User: I have a target and a starting nanobody, each numbered sequentially along its chain.
Target (DUF3297 family protein from a Betaproteobacteria bacterium, possibly one domain of it): MTEPTEKPALPDHLSADPRSPHHHPAIFEHDIGIRLNDKERNDVEEYCISEGWVKVPVGNSRDRKGNPLTIKLKGKVEAYYR
Starting nanobody: QVQLQESGGGLVQAGGSLRLSCAASGSSFRIYNMGWYRQAPGKQRELVAAILDGGETYYANSVKGRFTISRDNAANTVYLQMNSLKPEDTAVYYCNVGVGRRGYHRDAYWGQGTQVTVSS

Structure prediction before any mutation:
């Protein structure tokens, strides 16, 4: 009996925010790489490949509701396991 | 750890300009964003401008068109060019850098602050 692979397929839309419906805890047990326009980024909070964007935080503080301030950067998005 | 040294503050007349600098030093760290915050007496500290590792910038609405953030990656230094200064810009300005793991930026370092005073 052959065991399936342990790494889930990376989804089209993924968020690091545990409160997001796009958060998938099993994926975050692994090391994930994100490229935007063929350039590695280490600051991605959320991505969507089909829509072509990533969200990245600006600054290091949170708003009154605890949410980080982010901006959306448009481009070609690739996600992969390291 | 990371040490931050701000400079460039001072007293200036309304309409004038100042350029703030913040040099980051230390070992075994990777800086992926840098920014400037300010705090006026009796007010909460607010984000003024940020620059990301890829060069993307953010500005608070109150400073857009007047302030410009830039960085020198070789020197680990961030700058804030402040033009058309108003008395409302009077505050202590703090340099801030994010280091460590990606995501929610677990570690952040703050400078001691530099006073900017804009007289009417």
């Amino acid at each position: 009996m052959t065991e399936p692979t342990e790494k889930p397929a990376l989804p089209d839309h993924l968020s690091a925010d545990p409160r997001s419906p796009h958060h998938h805890p099993a994926i975050f047990e692994h090391d994930i790489g994100i490229r935007l326009n063929d350039k590695e980024r280490n600051d991605v909070e959320e991505y969507c490949i089909s829509e072509g964007w990533v969200k990245v935080p600006v600054g290091n503080s949170r708003d009154r509701k605890g949410n980080p301030l982010t901006i959306k950067l448009k481009g070609k998005v690739e996600a992969y396991y390291r | 750890q990371v040490q931050l040294q701000e400079s460039g503050g001072g007293l200036v007349q309304a309409g004038g300009s100042l350029r703030l600098s913040c040099a980051a030093s230390g070992s075994s760290f990777r800086i992926y964003n840098m920014g400037w915050y300010r705090q006026a007496p009796g007010k909460q500290r607010e984000l003024v401008a940020a620059i990301l590792d890829g060069g993307e910038t953010y500005y608070a609405n109150s400073v857009k068109g007047r302030f410009t953030i830039s960085r020198d990656n070789a020197a680990n230094t961030v700058y804030l060019q402040m033009n058309s200064l108003k008395p409302e810009d009077t505050a202590v300005y703090y340099c801030n850098v994010g280091v460590g793991r990606r995501g929610y930026h677990r570690d952040a370092y703050w400078g001691q602050g530099t006073q900017v005073t804009v007289s009417s």
Where does the nanobody sit, and what holds it there?

Model: Everything here, poses and outcomes alike, comes from a structure prediction model rather than from measurement, and real binding may differ. In the modelled complex, the nanobody covers a mixed surface. The target offers greasy strand residues (I32, I34, V56, V58, I71), charged ones (D31, R41, D43, E45) and a polar loop, G59 to S61. From the binder, L52 in CDR2 packs on V56, V58 and I71, and Y58 on V58 and L69. E56 forms a salt bridge with R41 and R102 one with D31. Y32 in CDR1 packs on D43, Y104 in CDR3 packs on A16, and framework Y37 hydrogen-bonds in the polar loop.

User: Step 1 is L52->F, in the middle of CDR2. What does the calculation make of it?

Model: L52->F is disfavored by the calculation, so the running best stays as it is. L52 fills a greasy patch made by the target's V56, V58 and I71. The model finds no reliable placement for the variant, so F52's contacts can't be read. Phenylalanine is also greasy but larger, and may not fit in this background.

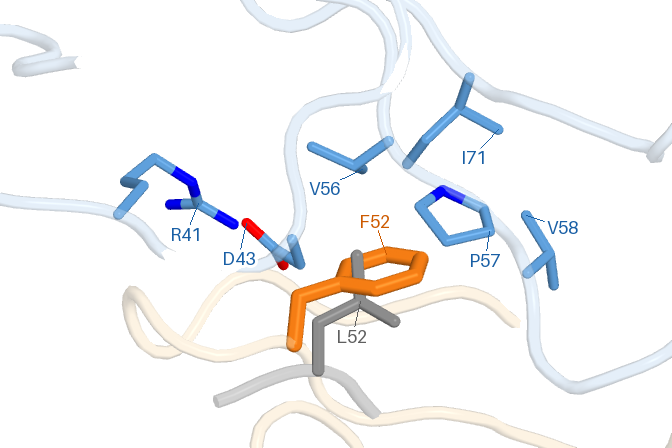
L52->F near the target's R41, D43, V56, P57, V58 and I71, with the old side chain in gray, the new one in orange and the target's residues in blue. The close-ups each come from a single predicted structure, whose polar contacts are dashed; the text counts only contacts that most of the models share.

User: Step 2 is N33->H, in CDR1. How does it fare?

Model: The variant is less likely to bind, by the model, and is set aside. N33 only grazes the target's P57, G59 and N60, and no dependable pose shows what H33 would do. The bulkier ring may be harder to accommodate than the small amide.

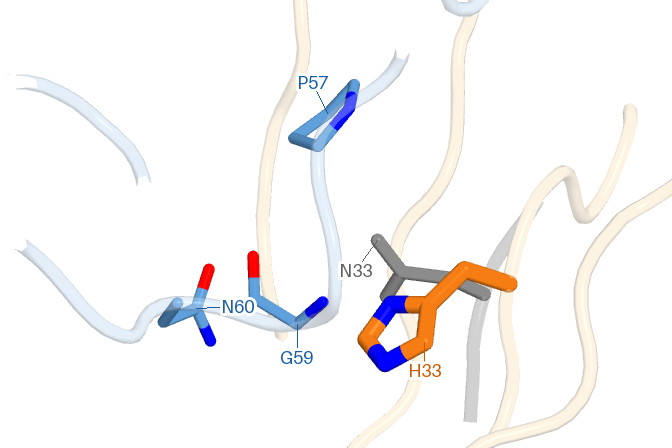
N33->H beside the target's P57, G59 and N60.

User: Step 3 changes CDR1 twice and CDR2 once: R30->N/N33->T/E56->D. What happens?

Model: Predicted affinity falls, and the running best is kept. Before the change, R30 lightly touches N42, N33 sits near the polar loop, and E56 pairs with R41 while packing on L73. The variant's own contacts are too uncertain to describe. D56 keeps the negative charge but is shorter, so it may reach R41 less well; still, three mutations came together and none can be singled out.

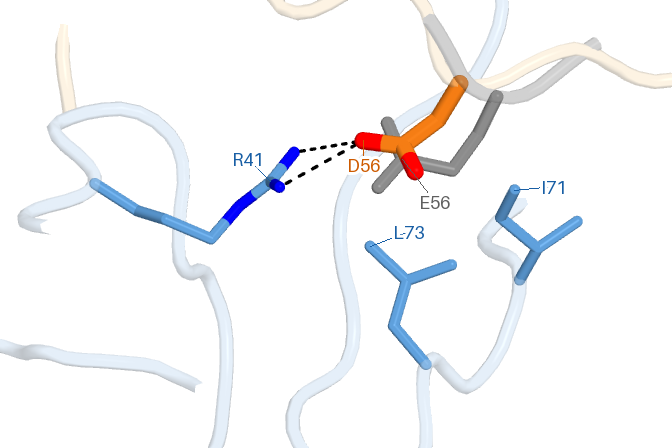
E56->D near the target's R41, I71 and L73.

User: Step 4 is a single small mutation in CDR2, G54->S. And the result?

Model: It is strongly disfavored by the calculation, so G54 remains. That is a large effect for a residue that merely brushes the target's R41. The contacts don't explain it, and the variant has no trustworthy pose to consult.

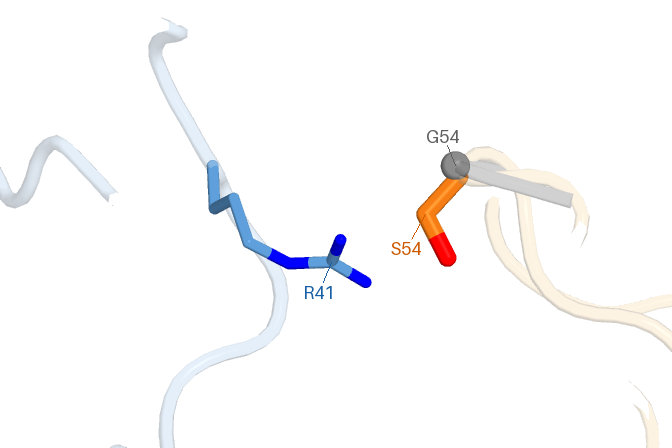
G54->S near the target's R41, with the variant laid onto the earlier design's pose.

User: Step 5 moves to CDR3 with G103->I/Y104->V. Does the prediction shift?

Model: Predicted binding is essentially unchanged, and the pair is not carried forward. G103 has no steady contact with the target, whereas I103 packs on F28 and V44. Y104 packs on A16, and V104 loses that contact. One greasy contact seems to be traded for another.

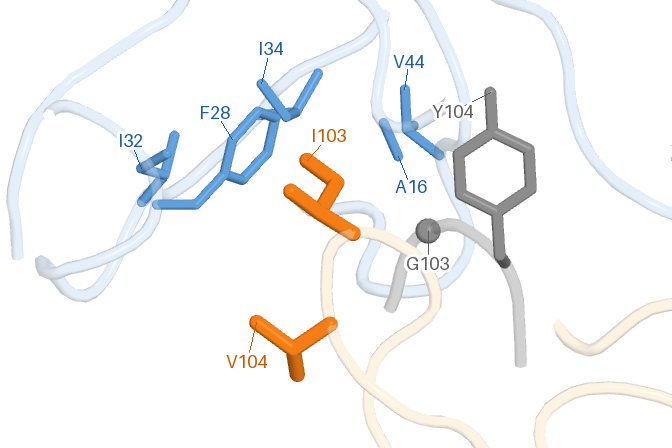
G103->I/Y104->V near the target's A16, F28, I32, I34 and V44, with the old binder laid onto the new pose.

User: Step 6 puts aromatics at the same two positions, G103->Y/Y104->F. What does the model say?

Model: Again there is no real change in predicted affinity, and the running best stands. Y103 now packs on F28 and I32, while F104 keeps A16 and adds F28, V44 and E45. The added contacts bring no predicted gain, and the contacts alone don't say why.

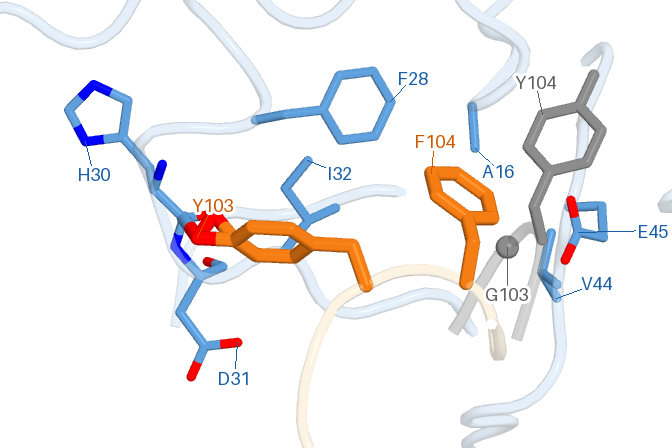
G103->Y/Y104->F near the target's A16, F28, H30, D31, I32, V44 and E45, with the old binder laid onto the new pose.

User: Step 7 is Y58->V/V97->Q, one mutation in CDR2 and one in CDR3. How does it come out?

Model: The pair is far less likely to bind, by the model, and is dropped. Y58 lays its ring on the target's V58 and L69, while V97 just skims N60. No confident placement emerges for the variant. Valine offers less surface than tyrosine, which may matter here, but this step can't separate the two mutations.

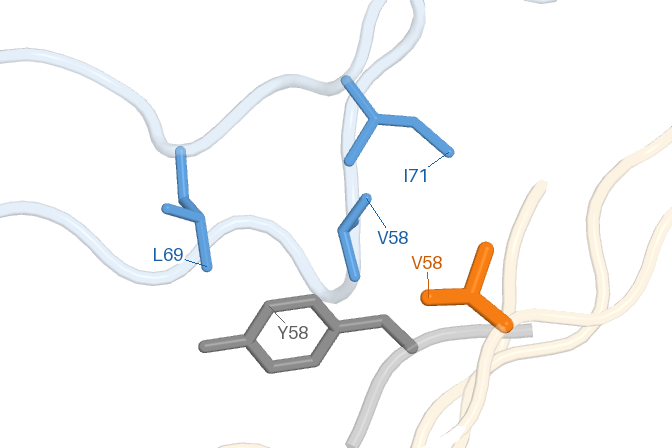
Y58->V near the target's V58, L69 and I71.

User: Step 8 is G54->E/E56->I/V97->R, again spanning CDR2 and CDR3. The outcome?

Model: Predicted binding is greatly reduced, so nothing changes in the running best. The starting E56 is paired with R41, and isoleucine can't carry that charge. E54 would bring a negative charge nearby, but the modelled pose is too unsure to show whether it compensates. The blame can't be divided among the three.

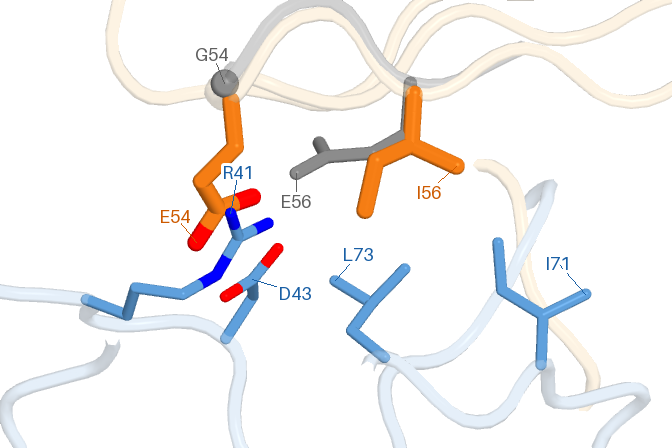
G54->E and E56->I near the target's R41, D43, I71 and L73, with the variant laid onto the earlier design's pose.

User: Step 9 is Y58->D/R102->Q. What does the calculation return?

Model: It strongly disfavors the pair, which is not kept. Y58 rests on greasy V58 and L69, and R102 forms a salt bridge with D31 while sitting close to the like-charged R82. The variant's contacts can't be read with confidence. A charged aspartate probably suits a greasy patch poorly, though the share of each mutation is unclear from this step.

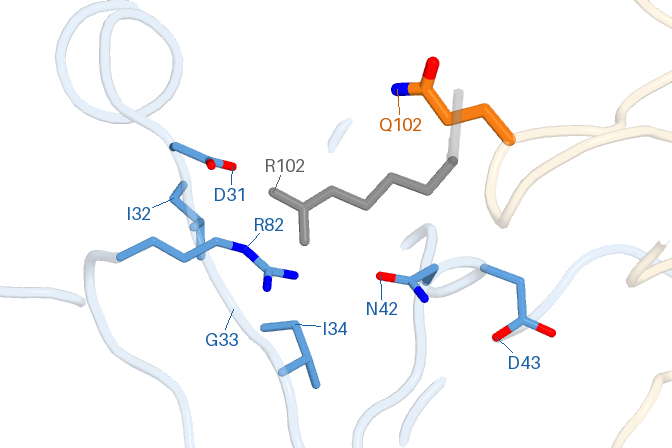
R102->Q near the target's D31, I32, G33, I34, N42, D43 and R82, with the variant laid onto the earlier design's pose.

User: Step 10 is Y32->G/E56->N, in CDR1 and CDR2. Better, worse or neither?

Model: Neither: predicted affinity is about the same, and the running best stays put. G32 only grazes N42 and D43, where Y32 packed on D43, and N56 loses both the salt bridge with R41 and the packing on L73. N96 also drops its hydrogen bond to N60. Meanwhile N33, itself unmutated, packs on G59, and its side chain hydrogen-bonds to the backbone of P57 and G59. Those gains may offset the losses.

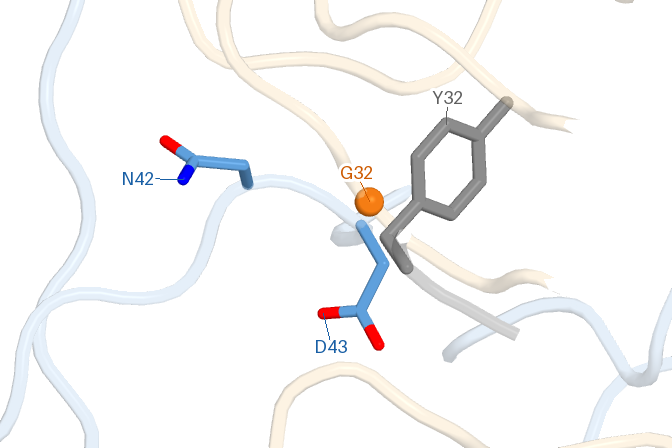
Y32->G near the target's N42 and D43.

User: Step 11 tries Y58->D alone. What now?

Model: On its own, the mutation is strongly disfavored, and Y58 stays. It loses the same ring that packs on V58 and L69, again without a clear new pose. So Y58->D is enough by itself to spoil the prediction, and step 9 says little about R102->Q. The likely reason is charge placed against a greasy surface.

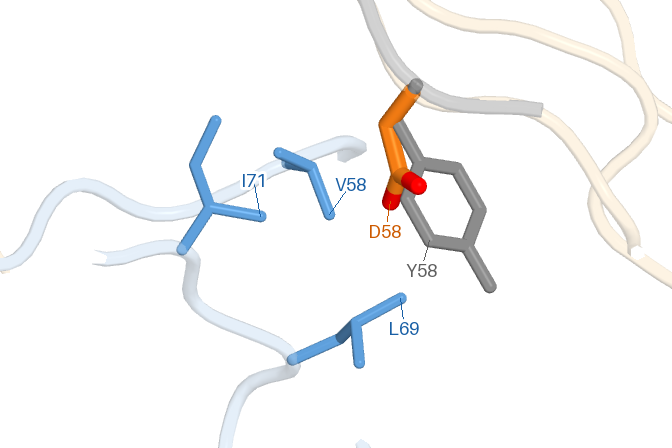
Y58->D near the target's V58, L69 and I71, with the variant laid onto the earlier design's pose.

User: Step 12 is E56->M alone. How does that look?

Model: Predicted affinity falls sharply, and E56 is retained. Methionine has no charge with which to answer R41, which probably contributes. However, step 10 lost the same salt bridge without a net penalty, when N56 came with Y32->G, so the missing charge may not be the whole story. M56 has no dependable pose.

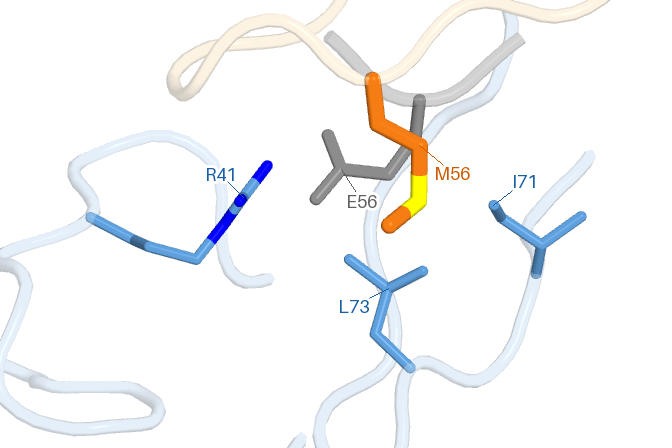
E56->M near the target's R41, I71 and L73.

User: Step 13 is Y32->G/G98->N, in CDR1 and CDR3. What is the verdict?

Model: Predicted binding is greatly improved, and the pair becomes the running best. G32 just touches N42 and D43, while N98 packs on N60, which G98 only brushed. N33 packs on G59 and its side chain hydrogen-bonds to the backbone of P57; Y104 adds packing on P18. N96 loses its hydrogen bond to N60. A polar side chain plausibly suits this polar loop, but the two mutations are not separated.

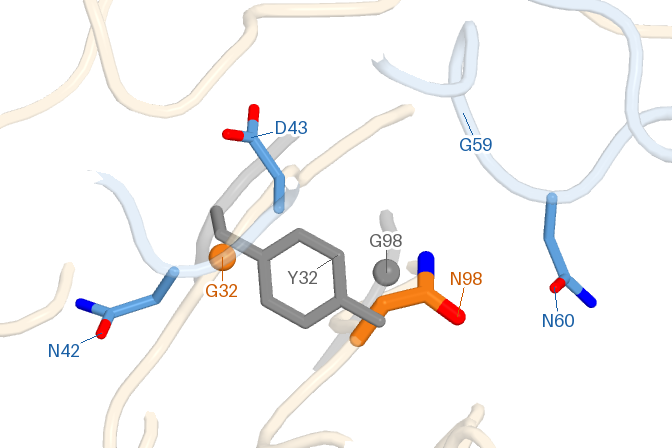
Y32->G/G98->N near the target's N42, D43, G59 and N60.

User: Step 14 builds on that with D53->L, in CDR2. Does it help?

Model: No, it is strongly disfavored, and D53 stays. The D53 side chain hydrogen-bonds to N42, both its backbone and its side chain, and the residue's own backbone bonds to D43. It does this despite the like charge of D43. L53 packs on R41 instead, and R30 loses its packing on N42 and R82. N96 regains a bond to N60, evidently not enough. Leucine's side chain can't form hydrogen bonds, a likely cause.

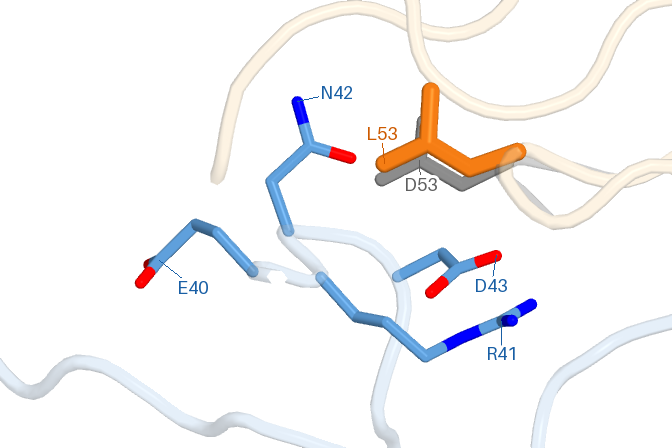
D53->L near the target's E40, R41, N42 and D43.

User: Step 15 is E56->M/G103->V. Where does this land?

Model: The pair is much less likely to bind, by the model, and is rejected. E56 still pairs with R41 and packs on L73, and G103 now shares a backbone-to-backbone hydrogen bond with F28. Neither replacement can be placed reliably. Since E56->M was heavily penalized alone in step 12, its lost charge may suffice here too, leaving G103->V unjudged.

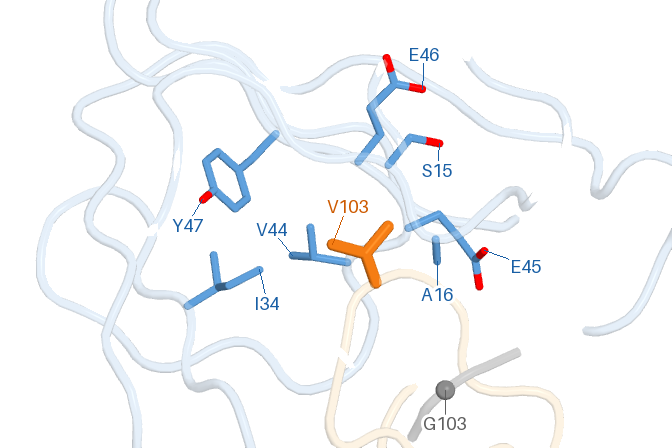
G103->V near the target's S15, A16, I34, V44, E45, E46 and Y47, with the variant laid onto the earlier design's pose.

User: Step 16 is G100->R, in CDR3. What does the prediction show?

Model: The mutation is favored by the calculation and joins the running best. G100 has no steady contact. The R100 side chain hydrogen-bonds to the backbone of N42 and V44, packs on N42 and forms a salt bridge with E45. R30 gains a bond to N42, and Y104 shifts from P18 and H23 towards I32 and I34, while N33 loses its packing on G59. A positive charge beside an acidic residue is a plausible reason for the gain.

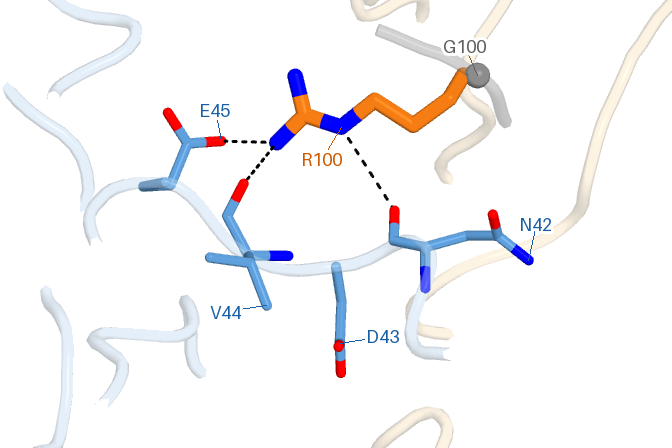
G100->R near the target's N42, D43, V44 and E45.

User: Step 17 is L52->F/R102->L/Y104->L, with the first in CDR2 and the others in CDR3. The result?

Model: Predicted affinity rises again, and all three are carried forward. L52 had come to touch only I71, and F52 spreads over V56, P57, V58 and I71. L102 packs on H30 as well as D31. L104 gives up hydrogen bonds to D31 and V44 but packs on L14, F28, I32, I34 and E45. R100 loses its salt bridge with E45. Broader greasy contact may explain the gain, though no single mutation can claim it. Phenylalanine at 52, disfavored alone in step 1, is at least tolerated in this company.

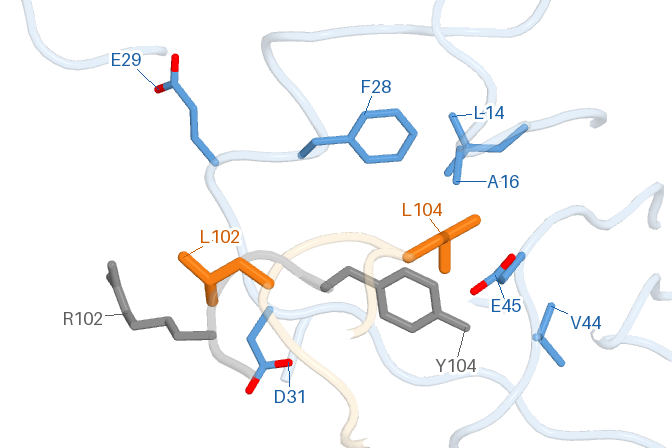
R102->L and Y104->L near the target's L14, A16, F28, E29, D31, V44 and E45.

User: So which design is best overall, and what does this target want from a binder?

Model: The best is the one from step 17, predicted to bind far better than the start. It carries Y32->G, L52->F, G98->N, G100->R, R102->L and Y104->L.
Final nanobody: QVQLQESGGGLVQAGGSLRLSCAASGSSFRIGNMGWYRQAPGKQRELVAAIFDGGETYYANSVKGRFTISRDNAANTVYLQMNSLKPEDTAVYYCNVNVRRLGLHRDAYWGQGTQVTVSS

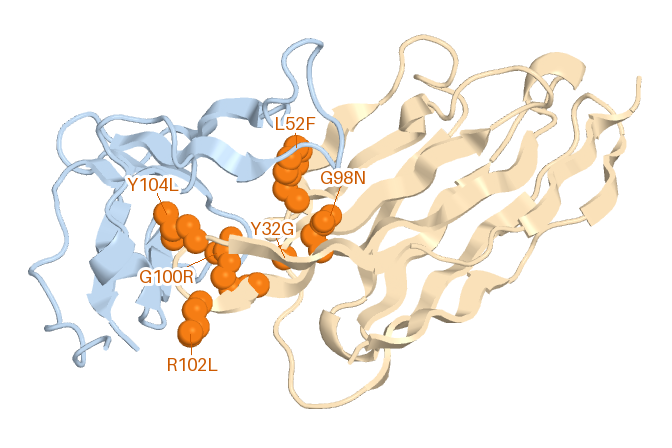
The whole final complex, with the target in pale blue, the binder in pale orange and the side chains that differ from the start as orange spheres.

The predictions favor matching each part of the surface in kind. Against V56, V58 and I71, they favor greasy or aromatic side chains at 52 and 58. Y58 should stay, since aspartate there is heavily penalized even alone; phenylalanine at 52 seems to depend on its surroundings. Near F28, I32 and I34, leucine at 104 makes broad contact, but its own share of the gain is unproven, and extra bulk at 103 and 104 earned nothing earlier.

Polar and charged partners matter too. D53 is best kept for N42 and D43, and E56 for R41: methionine at 56 is costly, while asparagine was neutral only alongside Y32->G. Arginine at 100 is favored by itself near N42, V44 and E45. Around P57 to N60, asparagines at 33 and 98 look suitable, though 98 was tested only together with Y32->G. Finally, avoid adding a side chain at G54: serine alone is strongly disfavored, for reasons the contacts leave open.